Interviewer: The target is a phage tail assembly protein from Serratia: MSYPANTKEIKFYSPLTLENGSQLTSVLMREPLVRDRIEFSRMKGNDLENEVAMIANLCNMNVADVERLTSADFSQLEDMFNDFLLPPDKREKSTSSEG

The starting antibody Fv, numbered sequentially along each chain, is: VH: QVQLQESGPGLVQPSQSLSITCTVSGFSLSIAIIHWVRQSPGKGLEWLGVIRRKGKTNYNAAFISRLSISKDNSKSQVFFKMNSLQTNDTAIYFCVRPIGLFWTLGYWGQGTLVTVSA VL: DVLMTQTPLSLPVSLGDQASISCRSSQTLVEYFGLTLLEWYLQKPGQSPKLLIYKVSKRFSGVPDRFSGSGSGTDFTLKISRVEAADLGVYYCFQVDLLESTFGGGTKLEIK

Computed backbone of the complex, before any changes:
């Protein structure tokens, strides 16, 4: 299955053990759409709860699993989200795919 | 504990270059964005530039011809270099880490005073 | 290039007064994810700046509710309902844009 053209991979420093016992070593984050902005504006939690829910959706993760990430790995997801907010030509290139 | 600490020369003569090192701890520099800001008597706070996670930089247009920001992730250090200093570049220089989404400047270093005087 | 203009440059008050500080941008601020990223910082003498307000009107953790932010378009305001000694210092508005962010010129809140 091919991923949407506007996705980027984040490799975790600390792989996450999921409820089924498998290890999640990386995720794909999709570029936020206007739809995601609308959904975010409708959320009723506090800022951090809404942030986690939005990132979980963009990464196709359960909220509970995002909540178990280390701060360093969650910061990677935050930084990727922020990078997607820039015009494409102003975004950073992937460091692992050069060559 | 997120911490940032600037280390600079203190006194610099006009026309010389300024080099400041920001040493960070409590987070991995490889996943972080670091901003530089200065505070001068004449202009208050000025945003100078940013180095992003993969090393891409953006600079305040007024400084772009003389400013260079780089980093060494393995040393947890960000390097700020500004050429052709004049007396009005006398300021306290800060490195800053955003907190949360949307680039809010939440973690500030202590700042380092740089005086440009003959 | 966005220019951020603060008024007044100096705001003398008595303790207990209400204070109001204005920040005007030269153009409508670029929105990110539908949000206007306009912030307010306080710098006390000898200290690093501290965040007070983000996203125009949201108070940062630990900021007393006597601080409030408002505005839209090009006009933004910080209000302090009852000034305390701890509130004295220089206030800066800040337009957030990772491409090039901009501080206002500052407003010194000081005792009459």
């Amino acid at each position: 299955m091919s991923y949407p053209a506007n996705t980027k991979e984040i490799k975790f420093y600390s792989p996450l053990t999921l409820e089924n016992g498998s290890q999640l070593t990386s995720v794909l984050m999709r570029e936020p759409l206007v739809r995601d902005r609308i959904e975010f504006s409708r959320m009723k939690g506090n800022d951090l709860e809404n942030e986690v829910a939005m990132i979980a959706n963009l990464c196709n993760m359960n909220v509970a699993d995002v909540e178990r990430l280390t701060s360093a790995d969650f910061s990677q997801l935050e930084d990727m989200f922020n990078d997607f907010l820039l015009p494409p030509d102003k975004r950073e290139k992937s460091t692992s795919s050069e060559g | 504990q997120v911490q940032l600490q600037e280390s600079g020369p203190g006194l610099v003569q006009p026309s010389q270059s300024l080099s400041i090192t920001c040493t960070v701890s409590g987070f991995s520099l490889s996943i972080a964005i670091i901003h530089w800001v200065r505070q001068s008597p004449g202009k208050g706070l000025e945003w100078l530039g940013v180095i992003r996670r993969k090393g891409k930089t953006n600079y305040n247009a007024a400084f772009i011809s003389r400013l260079s920001i780089s980093k060494d992730n393995s040393k947890s250090q960000v390097f700020f270099k500004m050429n052709s200093l004049q007396t009005n570049d006398t300021a306290i220089y800060f490195c800053v880490r955003p907190i949360g989404l949307f680039w809010t400047l939440g973690y500030w270093g202590q700042g380092t005073l740089v005086t440009v005087s003959a | 290039d966005v220019l951020m203009t603060q008024t007044p440059l100096s705001l003398p008050v008595s303790l207990g007064d209400q204070a109001s500080i204005s920040c005007r941008s030269s153009q409508t601020l670029v929105e990110y994810f539908g949000l206007t990223l306009l912030e307010w910082y306080l710098q006390k003498p000898g200290q690093s700046p501290k965040l007070l307000i983000y996203k125009v009107s949201k108070r940062f953790s630990g900021v007393p509710d006597r601080f409030s932010g408002s505005g839209s378009g090009t006009d933004f305001t910080l209000k302090i309902s009852r000034v305390e000694a701890a509130d004295l210092g220089v206030y800066y508005c800040f337009q957030v844009d990772l491409l090039e962010s901009t501080f206002g010129g500052g407003t010194k809140l000081e005792i009459k």

Designer: All structures and outcomes here come from a structure prediction model, with no experimental check.

Interviewer: With HC and LC marking the binder's heavy and light chains, and target residues left unprefixed, what does HC P98→A do?

Designer: This CDR-H3 proline has no lasting contact with the target. The mutation is predicted to improve binding, so this design becomes the parent sequence. Alanine makes no steady contact either, but HC R53 gains a hydrogen bond to the S75 backbone while other contacts come and go. The effect is probably indirect, through loop shape.

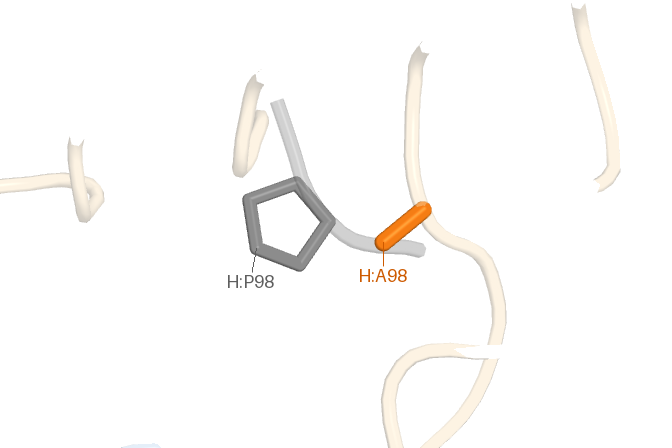
HC P98→A, old side chain gray and new orange, with no target residue (blue in other close-ups) near enough to draw. The close-ups each come from a single predicted structure, whose polar contacts are dashed; the text follows the consensus of the predictions, so the two can differ.

Interviewer: What about HC L101→E, also in CDR-H3?

Designer: The leucine lies against E51, E78 and F81, and its backbone hydrogen-bonds to N82. Predicted binding is sharply reduced. Glutamate keeps the backbone bond but loses E78 and F81, and sits close to E51. Charge repulsion and lost hydrophobic packing are the likely causes.

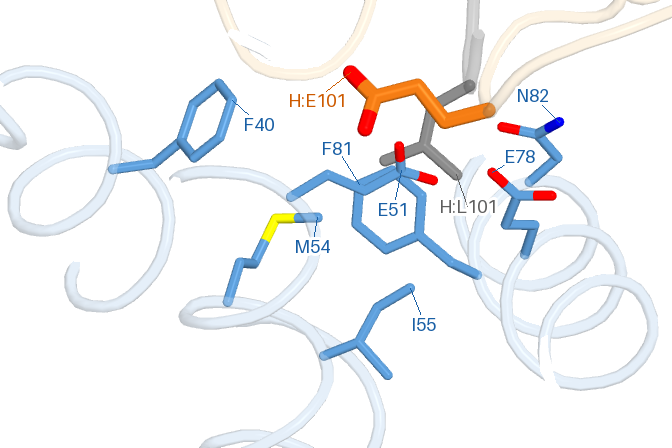
HC L101→E with target residues E51, E78, F81 and N82.

Interviewer: And HC F102→Y with LC F33→I?

Designer: HC F102 touches F81, while LC F33, in CDR-L1, nestles among P32, D36, R37, F40, M54, F81 and L85. This is a large predicted loss. The tyrosine only grazes M54, and the isoleucine reaches just R37 and F81. Poorer filling of that pocket probably matters, though either mutation could contribute.

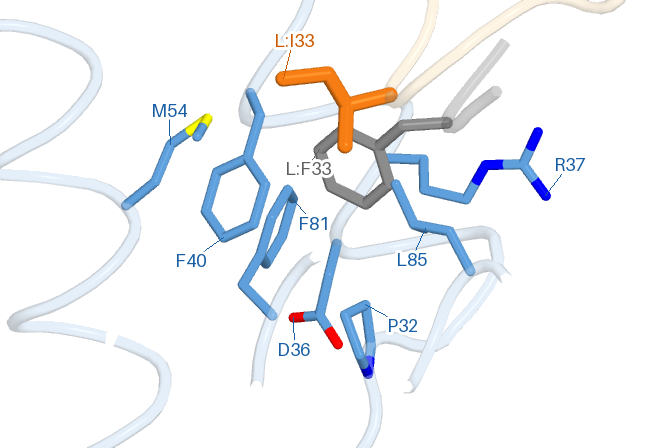
LC F33→I with target residues R37, F40, M54 and F81.

Interviewer: How do HC I33→T and LC K55→R fare?

Designer: Both start at the fringe, HC I33 brushing D79 and LC K55 brushing D47. The pair is predicted to impair binding. Threonine stays marginal, while arginine forms salt bridges with D47 and E51. Elsewhere, contacts with S71 and S75 give way to others, so the rearrangement may cost more than the bridges return.

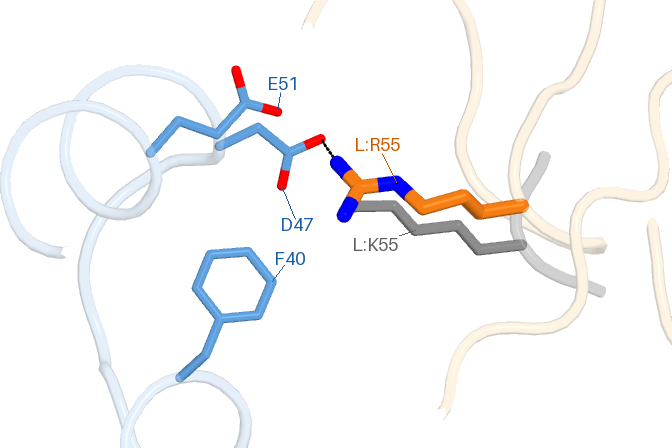
LC K55→R with target residues F40, D47 and E51.

Interviewer: What about LC K55→L with LC L99→I?

Designer: The lysine hardly reaches D47, and LC L99, in CDR-L3, rests on L86 and K90. Predicted binding is essentially unchanged, and the parent sequence stays. The new leucine has no steady contact, and the isoleucine adds P87 to the old partners. The lysine seems dispensable, and the hydrophobic swap tolerated.

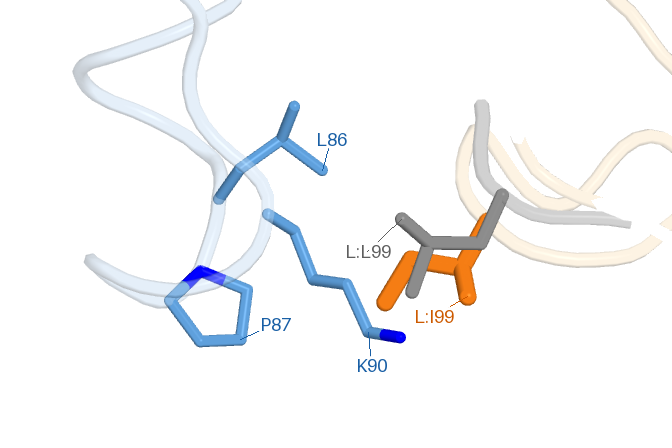
LC L99→I with target residues L86, P87 and K90.

Interviewer: What happens with HC F102→V and LC F33→N?

Designer: Both rings touch F81, and LC F33 also fills the pocket around F40 and M54. By the model, this design is far less likely to bind. It cannot be placed reliably on the target, so its contacts are unknown. Trading both aromatics for smaller residues, one polar, plausibly removes too much hydrophobic surface.

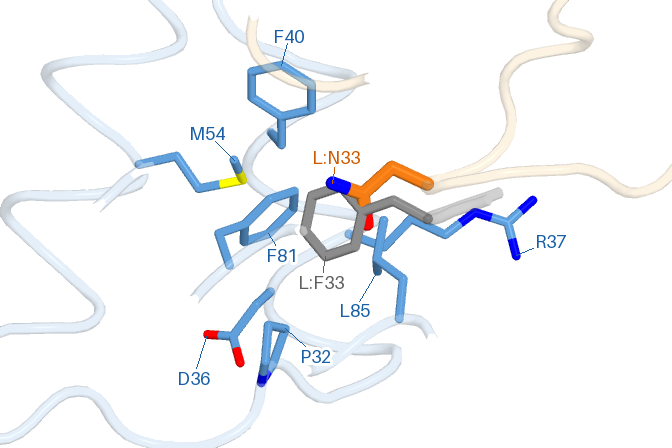
LC F33→N with target residues F40, M54, F81 and L85.

Interviewer: And LC F33→H with LC L98→T?

Designer: LC F33 occupies its pocket, and LC L98, in CDR-L3, leans on N82 and L86. The combination is predicted to be very harmful. Again no trustworthy bound arrangement emerges. Both replacements are more polar, which may suit these surfaces poorly, but their effects cannot be separated.

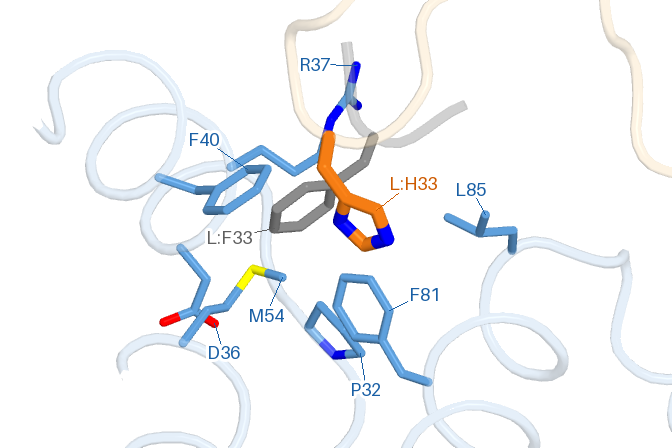
LC F33→H with target residues P32, R37, F40 and F81.

Interviewer: How about HC I31→E with LC L98→F?

Designer: HC I31, in CDR-H1, touches S71 and A72, and LC L98 touches N82 and L86. The result is a predicted gain, and both mutations enter the parent sequence. Glutamate hydrogen-bonds to S71 and the A72 backbone, while phenylalanine extends its packing to L85. Better polar pairing, broader hydrophobic cover or both could be responsible.

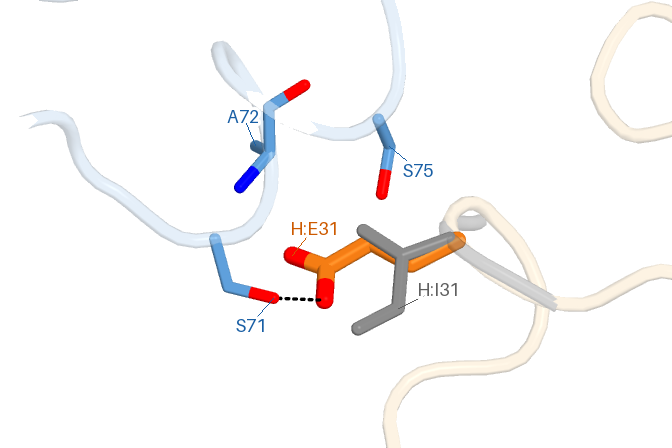
HC I31→E with target residues S71, A72 and S75.

Interviewer: What do HC K54→S and LC Y32→W do?

Designer: HC K54, in CDR-H2, skims Q76 and E92, and LC Y32, in CDR-L1, sits against L85. They are predicted to be harmless but offer no advantage, so neither is kept. Serine hydrogen-bonds to E92. Tryptophan picks up L86 as LC F98 loses it, which suggests that packing is merely redistributed.

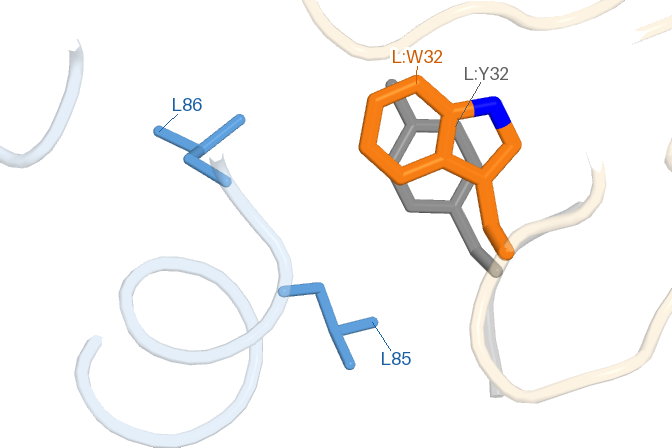
LC Y32→W with target residues L85 and L86.

Interviewer: And HC L101→I with LC F33→L?

Designer: HC L101 meets E51, E78, F81 and N82, next to the pocket holding LC F33. Predicted binding falls steeply. Isoleucine preserves its position's contacts, but the new leucine loses P32, D36 and M54, and HC F102 slips off F81. An underfilled pocket is the likelier cause, and new salt bridges to R37 and D47 apparently cannot compensate.

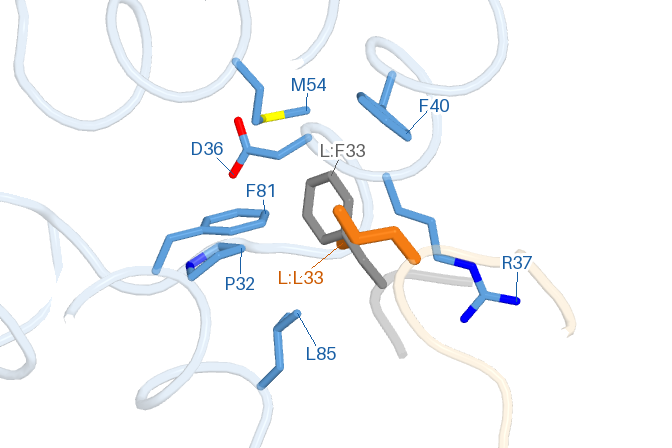
LC F33→L with target residues P32, D36, F40 and M54.

Interviewer: What about HC R52→K with LC V56→A?

Designer: HC R52, in CDR-H2, has only glancing contact with D83, L86 and E92, and LC V56, in CDR-L2, has none that persists. The prediction is about level, leaving the parent sequence as it is. Lysine just brushes E92 and alanine stays clear, so there was probably little to lose.

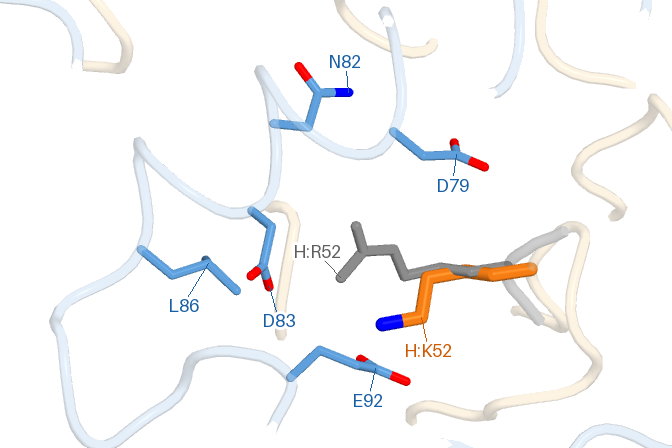
HC R52→K with target residues D83, L86 and E92.

Interviewer: How do HC K56→R and HC L101→F fare?

Designer: HC K56, in CDR-H2, hydrogen-bonds to the K90 backbone and touches E92, while HC L101 lies against E51, E78 and F81. Predicted binding hardly moves, and neither is adopted. Arginine reproduces the lysine's contacts, and phenylalanine adds M54, I55 and F74, though HC E31 loses its bond to A72. The site seems to accommodate a ring without clearly rewarding it.

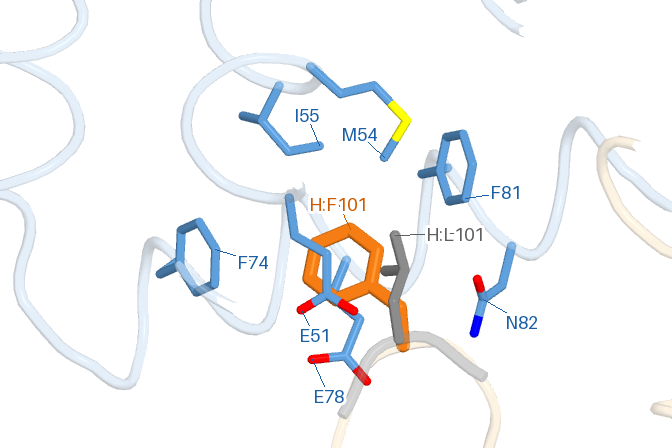
HC L101→F with target residues M54, I55, F74 and F81.

Interviewer: And HC K54→R with LC F33→I?

Designer: The lysine lightly touches Q76 and E92, and the phenylalanine spans its pocket. This design is less likely to bind, by the model. Arginine remains peripheral, and isoleucine holds only R37, M54 and F81, again pointing to lost packing. The drop is milder than when LC F33→I accompanies HC F102→Y, but both the partner mutation and the parent sequence differ.

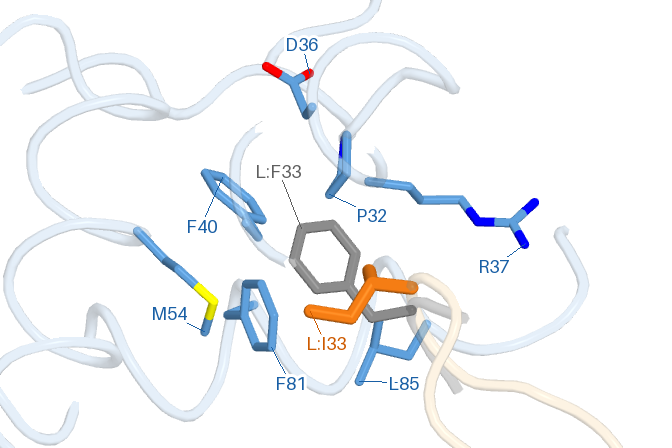
LC F33→I with target residues R37, M54, F81 and L85.

Interviewer: What happens with LC V96→G and LC F98→W?

Designer: Within CDR-L3, LC V96 makes no stable contact, and LC F98 covers N82, L85 and L86. The pair is predicted to be helpful and joins the parent sequence. Tryptophan covers the same residues, and glycine adds no contact. CDR-H2 exchanges hydrogen bonds, gaining them at D79 and E92 and losing them at S75 and K90. A broader ring or a more flexible loop might help, but the contacts do not settle it.

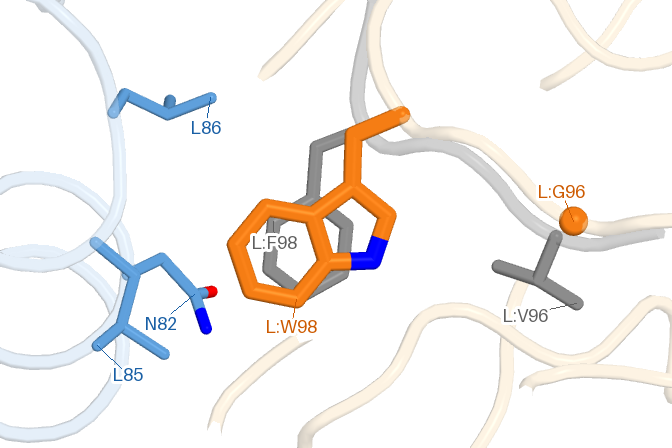
LC F98→W and LC V96→G with target residues N82, L85 and L86.

Interviewer: How about LC F33→Y with LC L99→Y?

Designer: LC F33 sits in its pocket, and LC L99 lies along L86 and K90. A large predicted loss follows. LC Y33 loses D36 and M54, and neighboring LC Y32 leaves L85, whereas LC Y99 keeps its partners and adds P87. The pocket may have no room for a hydroxyl, although the other tyrosine could share the blame.

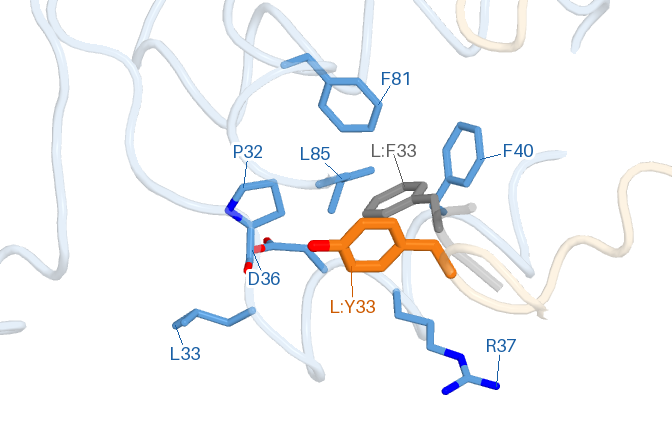
LC F33→Y with target residues D36, R37, F40 and L85.

Interviewer: What does HC R53→Q do?

Designer: This CDR-H2 arginine rests against S75 and D79 and forms salt bridges with E78 and D79. Predicted binding is reduced. Glutamine still touches D79 but cannot make the bridges, suggesting that this acidic stretch of helix favors a positive charge.

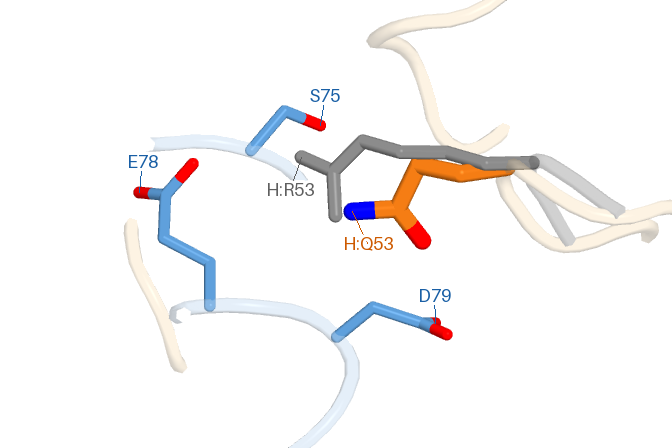
HC R53→Q with target residues S75, E78 and D79.

Interviewer: Which design comes out best overall?

Designer: The one carrying HC I31→E, HC P98→A, LC V96→G and LC L98→W, which is predicted to bind far better than the start: VH: QVQLQESGPGLVQPSQSLSITCTVSGFSLSEAIIHWVRQSPGKGLEWLGVIRRKGKTNYNAAFISRLSISKDNSKSQVFFKMNSLQTNDTAIYFCVRAIGLFWTLGYWGQGTLVTVSA VL: DVLMTQTPLSLPVSLGDQASISCRSSQTLVEYFGLTLLEWYLQKPGQSPKLLIYKVSKRFSGVPDRFSGSGSGTDFTLKISRVEAADLGVYYCFQGDWLESTFGGGTKLEIK

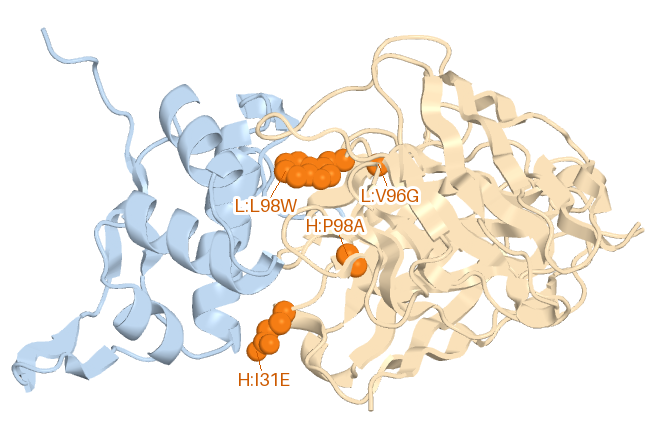
The final complex, target pale blue and binder pale orange, with side chains that differ from the start as orange spheres.

Interviewer: So what does this target want from a binder?

Designer: The predictions favor a hydrophobic center over F81, L85 and L86. Phenylalanine at LC 33 appears to anchor it: every replacement fares worse, though each comes with another mutation. HC 101 suits leucine or phenylalanine, and HC F102 and HC W103 meet F81 and N82. The favored designs put a large aromatic at LC 98, with leucine or isoleucine acceptable at LC 99.

Around that center, they favor arginine at HC 53 facing E78 and D79, and possibly glutamate at HC 31 beside S71. The best design also holds E92 through the CDR-H2 backbone, and D47 through LC Y54 and LC K58. Small residues at HC 98, and perhaps LC 96, seem to help indirectly.

The predictions argue against an acid at HC 101, a neutral glutamine at HC 53, and anything smaller or more polar at LC 33. Extra salt bridges at the rim are not expected to make up for lost packing in the center.